User: This 64-residue minibinder is designed against a head-tail connector protein from Alcaligenes.

Target: MFVSLDLARKHVRADDDEDGDLLEQYLAAAQQASIDYLNRPVFATQEDLGAAIAAGNAGEYAIVVNAAIRAAILMTFGDMYKQRESVVTGVSVHELPMVQDLLRPHRLVNGV

Starting binder: STMPDRFMEKIKGKSLEELEKMAEKYKKKAKFADDEDEETAFEIQLAHVSLNYTVRKRREAANQ

In silico complex, binder last:
Amino acid sequence: MFVSLDLARKHVRADDDEDGDLLEQYLAAAQQASIDYLNRPVFATQEDLGAAIAAGNAGEYAIVVNAAIRAAILMTFGDMYKQRESVVTGVSVHELPMVQDLLRPHRLVNGV
Amino acid sequence: STMPDRFMEKIKGKSLEELEKMAEKYKKKAKFADDEDEETAFEIQLAHVSLNYTVRKRREAANQ
Repeated sequence: MFVSLDLARKHVRADDDEDGDLLEQYLAAAQQASIDYLNRPVFATQEDLGAAIAAGNAGEYAIVVNAAIRAAILMTFGDMYKQRESVVTGVSVHELPMVQDLLRPHRLVNGV
Repeated sequence: STMPDRFMEKIKGKSLEELEKMAEKYKKKAKFADDEDEETAFEIQLAHVSLNYTVRKRREAANQ
């Protein structure tokens, strides 16, 4: 996880007895949605990226997570959490203009 | 409510000139957000993106 569960709980003011497995599921979904938007491999640390390069597993345009990407994940998580009791599911980054603003500078744009 | 919701309510009544000054301040802070702890870094990025979004929307409304 690129964002701590502790910060995620504060973000939505979840009760202390809120099921942590559920919050982790939403946080993982928000993280994957943000990674998908970036359209490139994302690593937690420079050390992880270096190990992946050495192993031949990094990909060509990999990036290390940064504060803007972490903020986008947390904001996406917040929207997923707010909608947890509705019939509508499947929050998309493409519907979240501020999340897109955070991610877009780091997005791999396929010019071709 | 979420932290973005609370921040947006906080800036709702500010003038465009005030929002533009705040947006420039947080744009500069955002360049160094990775040097901060997780929560502070988030607070900086939240303010940065929220102010930029709000300024953009106010300018669009003024052009209509």

How does it sit?

Reply: The binder's third helix lies across a largely nonpolar patch that includes target Ala67, Ala71, Leu74, Met75, Met98 and Leu102. Its N-terminal end meets target His11, Arg13 and Lys82, and its second helix reaches target Asn66 and Ala67. All structures and binding effects here are computed, with none tested by experiment.

User: Compare each mutant with the parent, the best design so far. Binder Asp34 touches target Asn66 and Ala67, hydrogen bonding to the latter's backbone. Rate D34K as positive, negative, or null for affinity.

Reply: Negative, by prediction. Lys34 makes no lasting contact, probably because lysine cannot accept a backbone hydrogen bond as aspartate can.

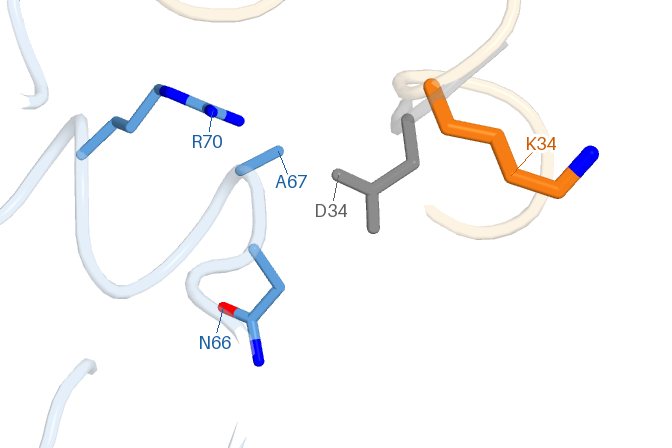
D34K near target Asn66 and Ala67, with the old side chain gray, the new one orange and target residues blue. Only one of the repeated predictions is pictured each time, with dashes for its possible hydrogen bonds; the description keeps to bonds found in a majority of the models.

User: Binder Ser1 grazes target His11 and Val12, Phe42 rests on target His11, Ala71, Leu74 and Met75, and Leu46 also meets Met75. Would the S1G, F42H, L46Y mutant bind less well?

Reply: Yes, it is predicted to. His42 hydrogen bonds to target His11 but leaves Met75, and binder Met3 loses its backbone bond to His11. A polar ring may suit this patch poorly, though no replacement is isolated.

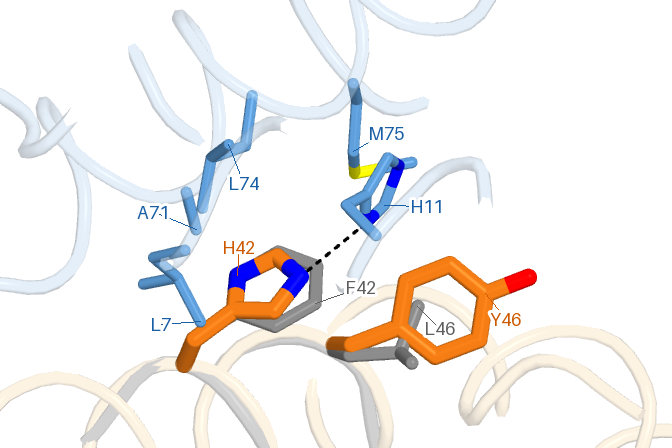
F42H and L46Y beside target His11, Ala71, Leu74 and Met75.

User: Binder Thr2 touches target His11, Gly78 and Lys82, Arg6 meets target Arg13, and Val49 sits on target Met75, Met98 and Leu102. Do T2W, R6Y and V49F make a weaker binder?

Reply: Yes, far weaker in the prediction. Phe49 meets target Asp101 and Leu102, leaving both methionines, and binder Met3 loses its hold on target His11. The bulky rings may together displace the binder.

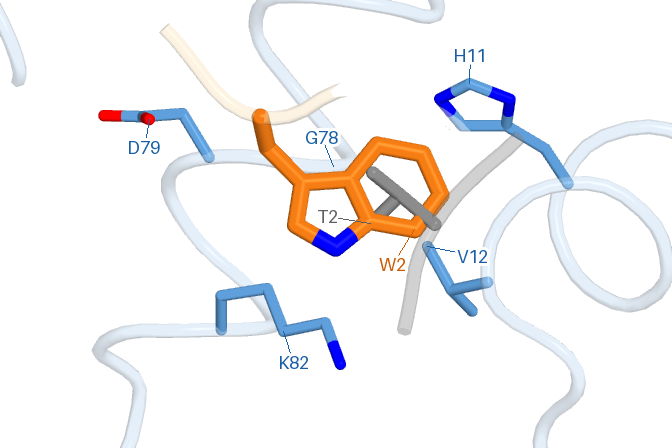
T2W near target His11, Val12 and Lys82, with the old binder laid onto the new pose.

User: Binder Arg56 forms a salt bridge with target Asp101. Is binding lost with R56F?

Reply: Yes, predicted binding declines. Phe56 finds no steady partner, so the charge pair apparently goes uncompensated.

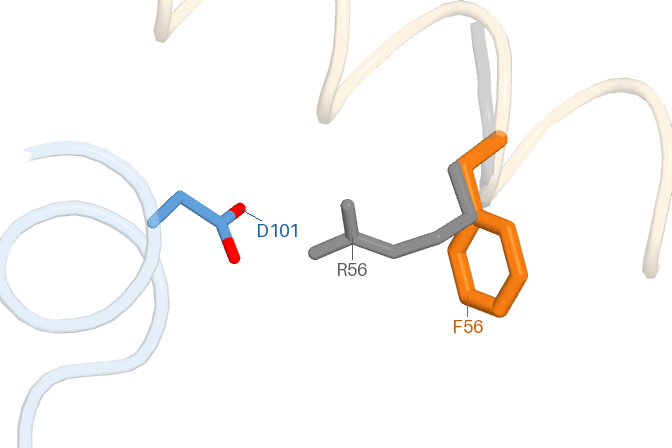
R56F beside target Asp101.

User: Binder Met3 bonds backbone to backbone with target His11, Phe42 spans target His11, Ala71, Leu74 and Met75, and Ser50 grazes target Met98. Would M3S, F42L and S50L hurt the grip?

Reply: Yes, modelled binding weakens greatly. Leu50 settles against target Met98, but Ser3 loses the backbone bond, and Leu42 trades target His11 and Met75 for Arg70. Reduced contact around His11 may contribute.

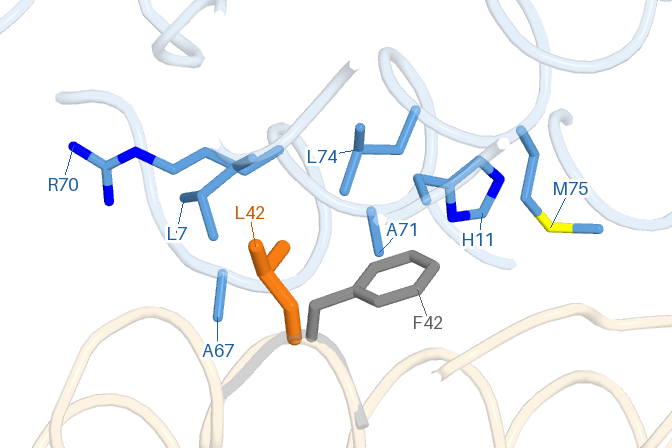
F42L among target His11, Arg70, Ala71, Leu74 and Met75.

User: Binder Ser50 only brushes target Met98. Rate S50N as positive, negative, or null.

Reply: Negative, the prediction says. Asn50 lies against target Met98, and binder Arg6 gains a hydrogen bond to the backbone of target His11. These added contacts do not explain the decline.

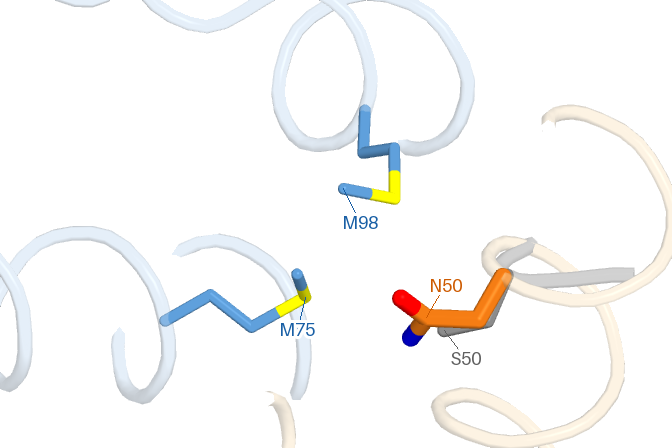
S50N near target Met75 and Met98.

User: Binder Asp5 pairs with target Lys82, Asp34 bonds to target Ala67, and Glu38 bonds to target Ser4 while touching Leu7. Would the D5N, D34S, E38V mutant bind less well?

Reply: Yes, it is predicted to bind far less well, and it has no reliable placement. Removing these carboxylates plausibly costs polar anchors, but their shares cannot be separated.

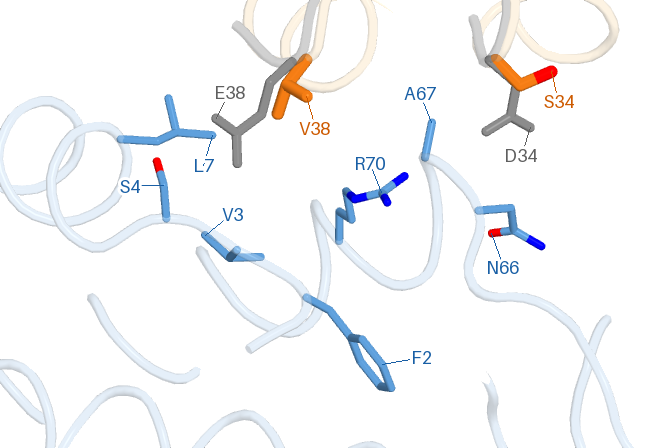
E38V and D34S near target Ser4, Leu7, Asn66 and Ala67.

User: Binder Glu39 touches target Leu7 and forms a salt bridge with target Lys10. Does E39S make a weaker binder?

Reply: No, computed binding is about unchanged, and the parent stays. Ser39 merely skims target Leu7, so the salt bridge seems dispensable.

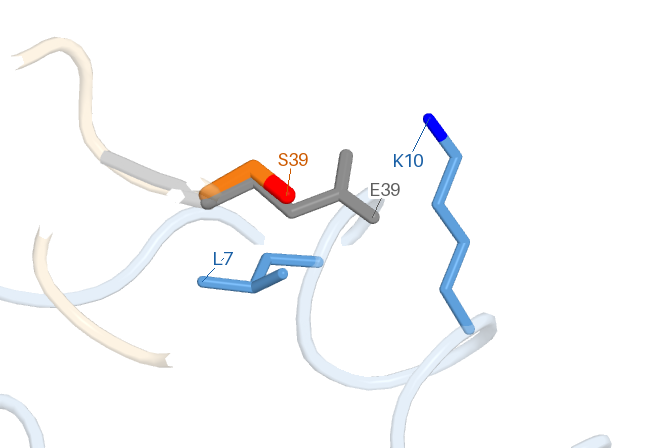
E39S beside target Leu7 and Lys10.

User: Binder Gln45 covers target Ala67, Ala68 and Ala71. Is binding lost with Q45V?

Reply: No, it is predicted to be roughly preserved, though the replacement is not kept. Val45 still meets target Ala67 and Ala71, suggesting that this alanine surface needs no amide.

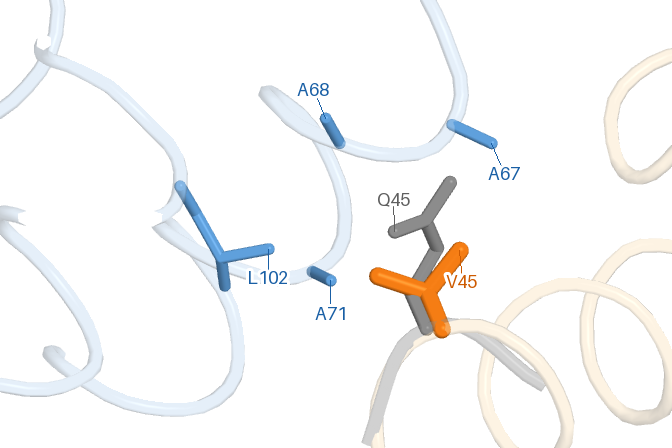
Q45V near target Ala67, Ala68 and Ala71.

User: Back at binder Glu39, against target Leu7 and Lys10, would E39Q hurt the grip?

Reply: Yes, predicted binding weakens sharply, and the binder's position becomes uncertain. Charge loss alone cannot be the reason, since serine is tolerated. The contacts leave this unexplained.

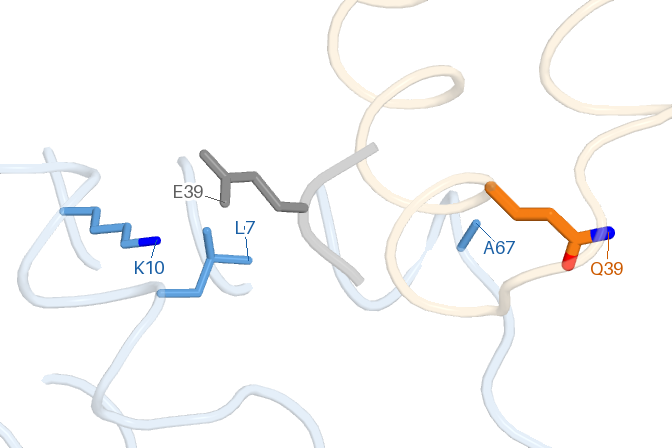
E39Q near target Leu7 and Lys10, with the mutant laid onto the parent's pose.

User: Binder Asp34 holds target Asn66 and Ala67. Rate D34F as positive, negative, or null.

Reply: Strongly negative, as modelled. Like lysine, Phe34 keeps no stable contact. Target Ala67 begins a helix, where exposed backbone NH groups probably favor a small acceptor such as aspartate.

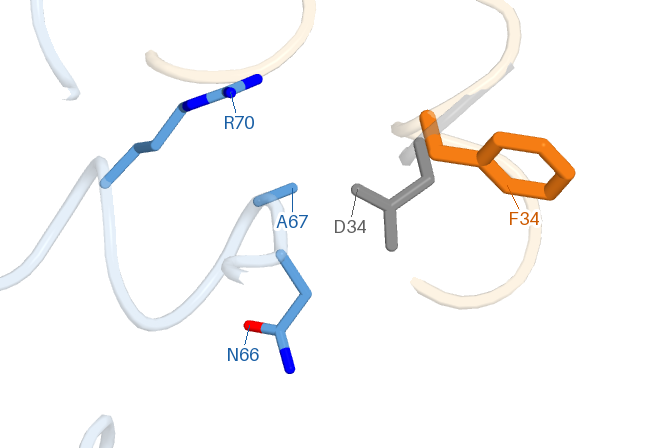
D34F beside target Asn66, Ala67 and Arg70.

User: Binder Arg6 lies against target Arg13. Would the R6E mutant bind less well than the parent?

Reply: No, it is predicted to bind better, and it becomes the parent. Glu6 forms a salt bridge with target Arg13. Turning repulsion into attraction apparently outweighs binder Thr2 letting go of target His11, Gly78 and Lys82.

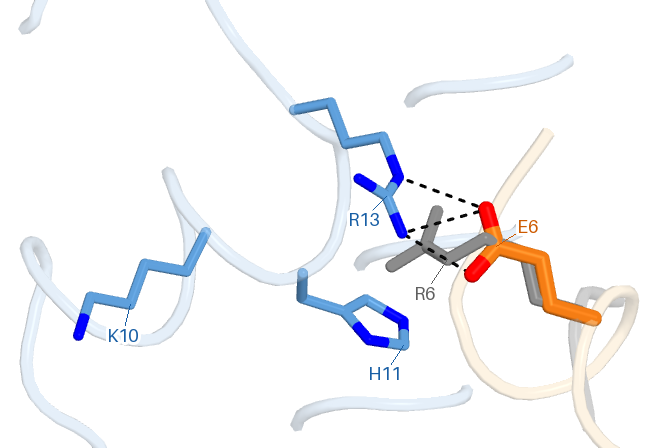
R6E near target Lys10, His11 and Arg13.

User: Binder Pro4 touches target His11 and Met75, Gln45 covers the target's alanines, and Val49 meets target Met75, Met98 and Leu102. Do P4L, Q45M and V49T make a weaker binder?

Reply: No, a stronger one by prediction, and all three join R6E in the parent. Leu4 contacts target Met75 and Met98, and Met45 extends to target Leu102. Thr49 keeps valine's contacts and adds a hydrogen bond to the backbone of target Met98. Fuller nonpolar packing and that bond may both help, but none is isolated here.

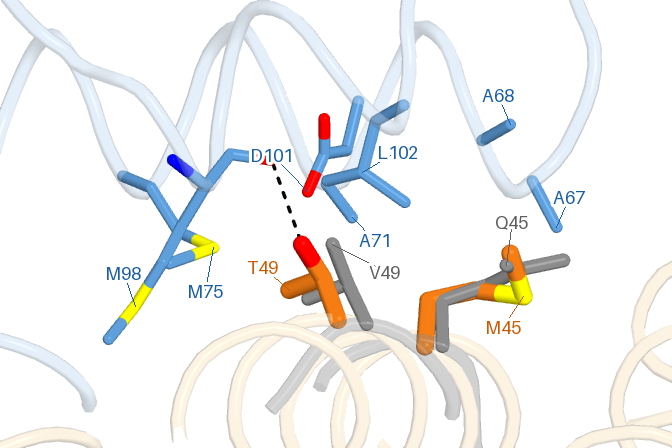
Q45M and V49T among target Ala71, Met75, Met98 and Leu102.

User: Binder Glu38 hydrogen bonds to target Ser4 and touches Leu7. Is binding lost with E38R?

Reply: No, computed binding is about the same, and the parent stays. Arg38 moves against target Arg70, a like charge, while binder Asp34 gains a salt bridge to that arginine, perhaps offsetting the losses.

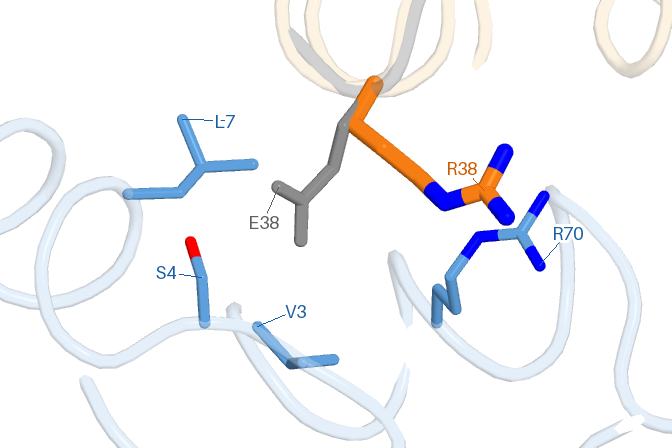
E38R near target Ser4, Leu7 and Arg70.

User: Binder Phe42 now contacts target Leu7, His11, Ala71, Leu74 and Met75. Would F42Q hurt the grip?

Reply: Yes, it is expected to weaken binding. Gln42 hydrogen bonds to the backbone of target Ala67 and Ala71 but leaves His11 and Met75. Polar bonds seem a poor substitute for a broad nonpolar ring here.

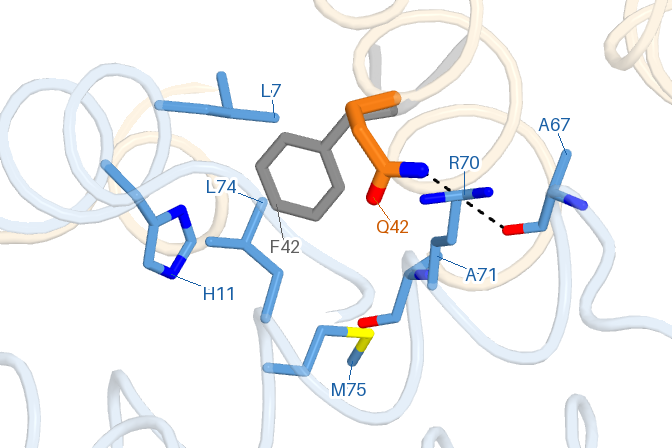
F42Q among target His11, Ala67, Ala71 and Met75.

User: Binder Glu6 pairs with target Arg13, Glu39 pairs with target Lys10, and Phe42 fills that same patch. Rate E6Y, E39F and F42L together.

Reply: Strongly negative for predicted affinity. Both salt bridges vanish, Phe39 keeps only target Leu7, and Leu42 misses target His11 and Met75. The causes are entangled, though every replacement of Phe42 so far gives up its contact with Met75.

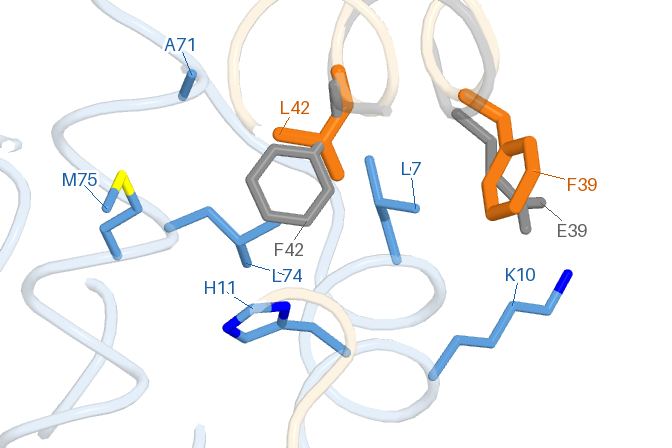
F42L and E39F near target Leu7, Lys10, His11 and Met75.

User: Binder Ala41 grazes target Ala67, Thr49 bonds to the backbone of target Met98, and Ser50 touches that methionine. Would the A41W, T49F, S50A mutant bind less well?

Reply: Yes, far less well, as modelled. Trp41 meets target Ala67 and Arg70, Phe49 abandons the target's methionines for its alanines, and binder Asp34 loses its backbone bond. Crowding by the large rings is a plausible cause.

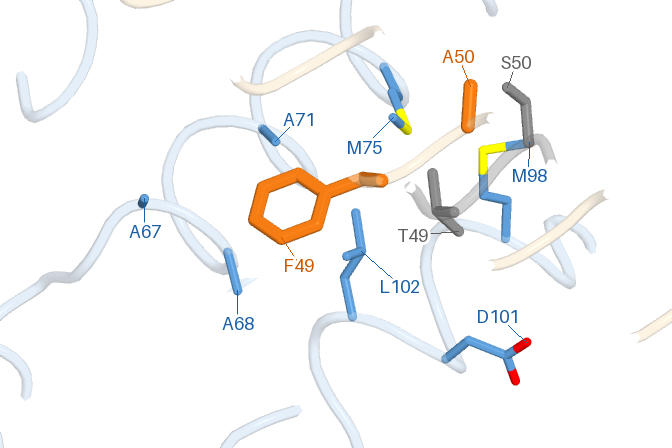
T49F and S50A near target Ala71, Met75, Met98 and Leu102.

User: Binder Glu6 pairs with target Arg13, Met45 covers the target's alanines and Leu102, and Thr54 has no regular partner. Do E6R, M45Q and T54S make a weaker binder?

Reply: No, predicted binding is about unchanged, so the parent stays. Arg6 again faces target Arg13, Gln45 keeps methionine's contacts, and Ser54 remains unengaged. This suggests that binder Leu4, Thr49 or both sustain the gain, and that the benefit of Glu6 depends on context.

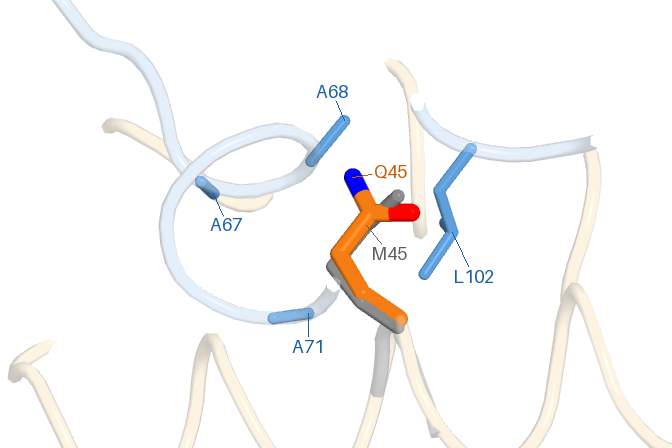
M45Q beside target Ala67, Ala68, Ala71 and Leu102.

User: Which design is best overall?

Reply: The one carrying P4L, R6E, Q45M and V49T. It is predicted to bind far better than the start, with a confidently modelled interface.

Final binder: STMLDEFMEKIKGKSLEELEKMAEKYKKKAKFADDEDEETAFEIMLAHTSLNYTVRKRREAANQ

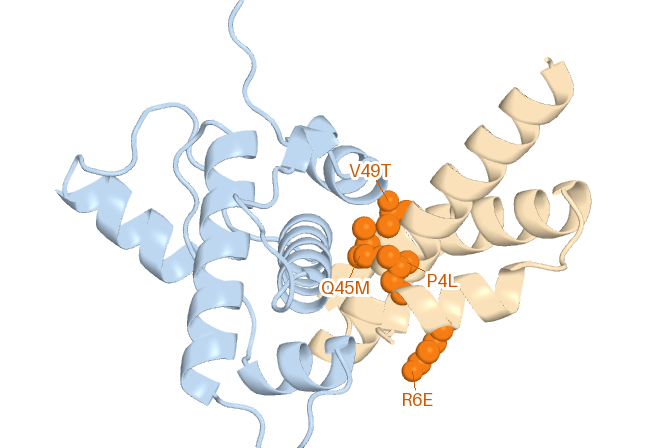
The final complex, with the target pale blue, the binder pale orange and side chains that differ from the start as orange spheres.

User: What does this target want from a binder?

Reply: The predictions favor a nonpolar center ringed by polar anchors. On the binder, that means Phe42 spanning target His11 and Met75, Asp34 accepting a backbone bond from target Ala67, and Arg56 pairing with target Asp101. Binder Leu4 and a compact Thr49 are favored together against target Met75 and Met98. An acid at binder position 6 suits target Arg13, though it is not always needed.

Binder position 45 accepts glutamine, valine or methionine, 38 tolerates arginine, and 39 tolerates serine but not glutamine. The predictions disfavor smaller or polar residues at 42, lysine or phenylalanine at 34, phenylalanine at 56 and asparagine at 50. On the evidence of combined replacements only, they also discourage a bulky ring at 49 and removing several acidic anchors at once.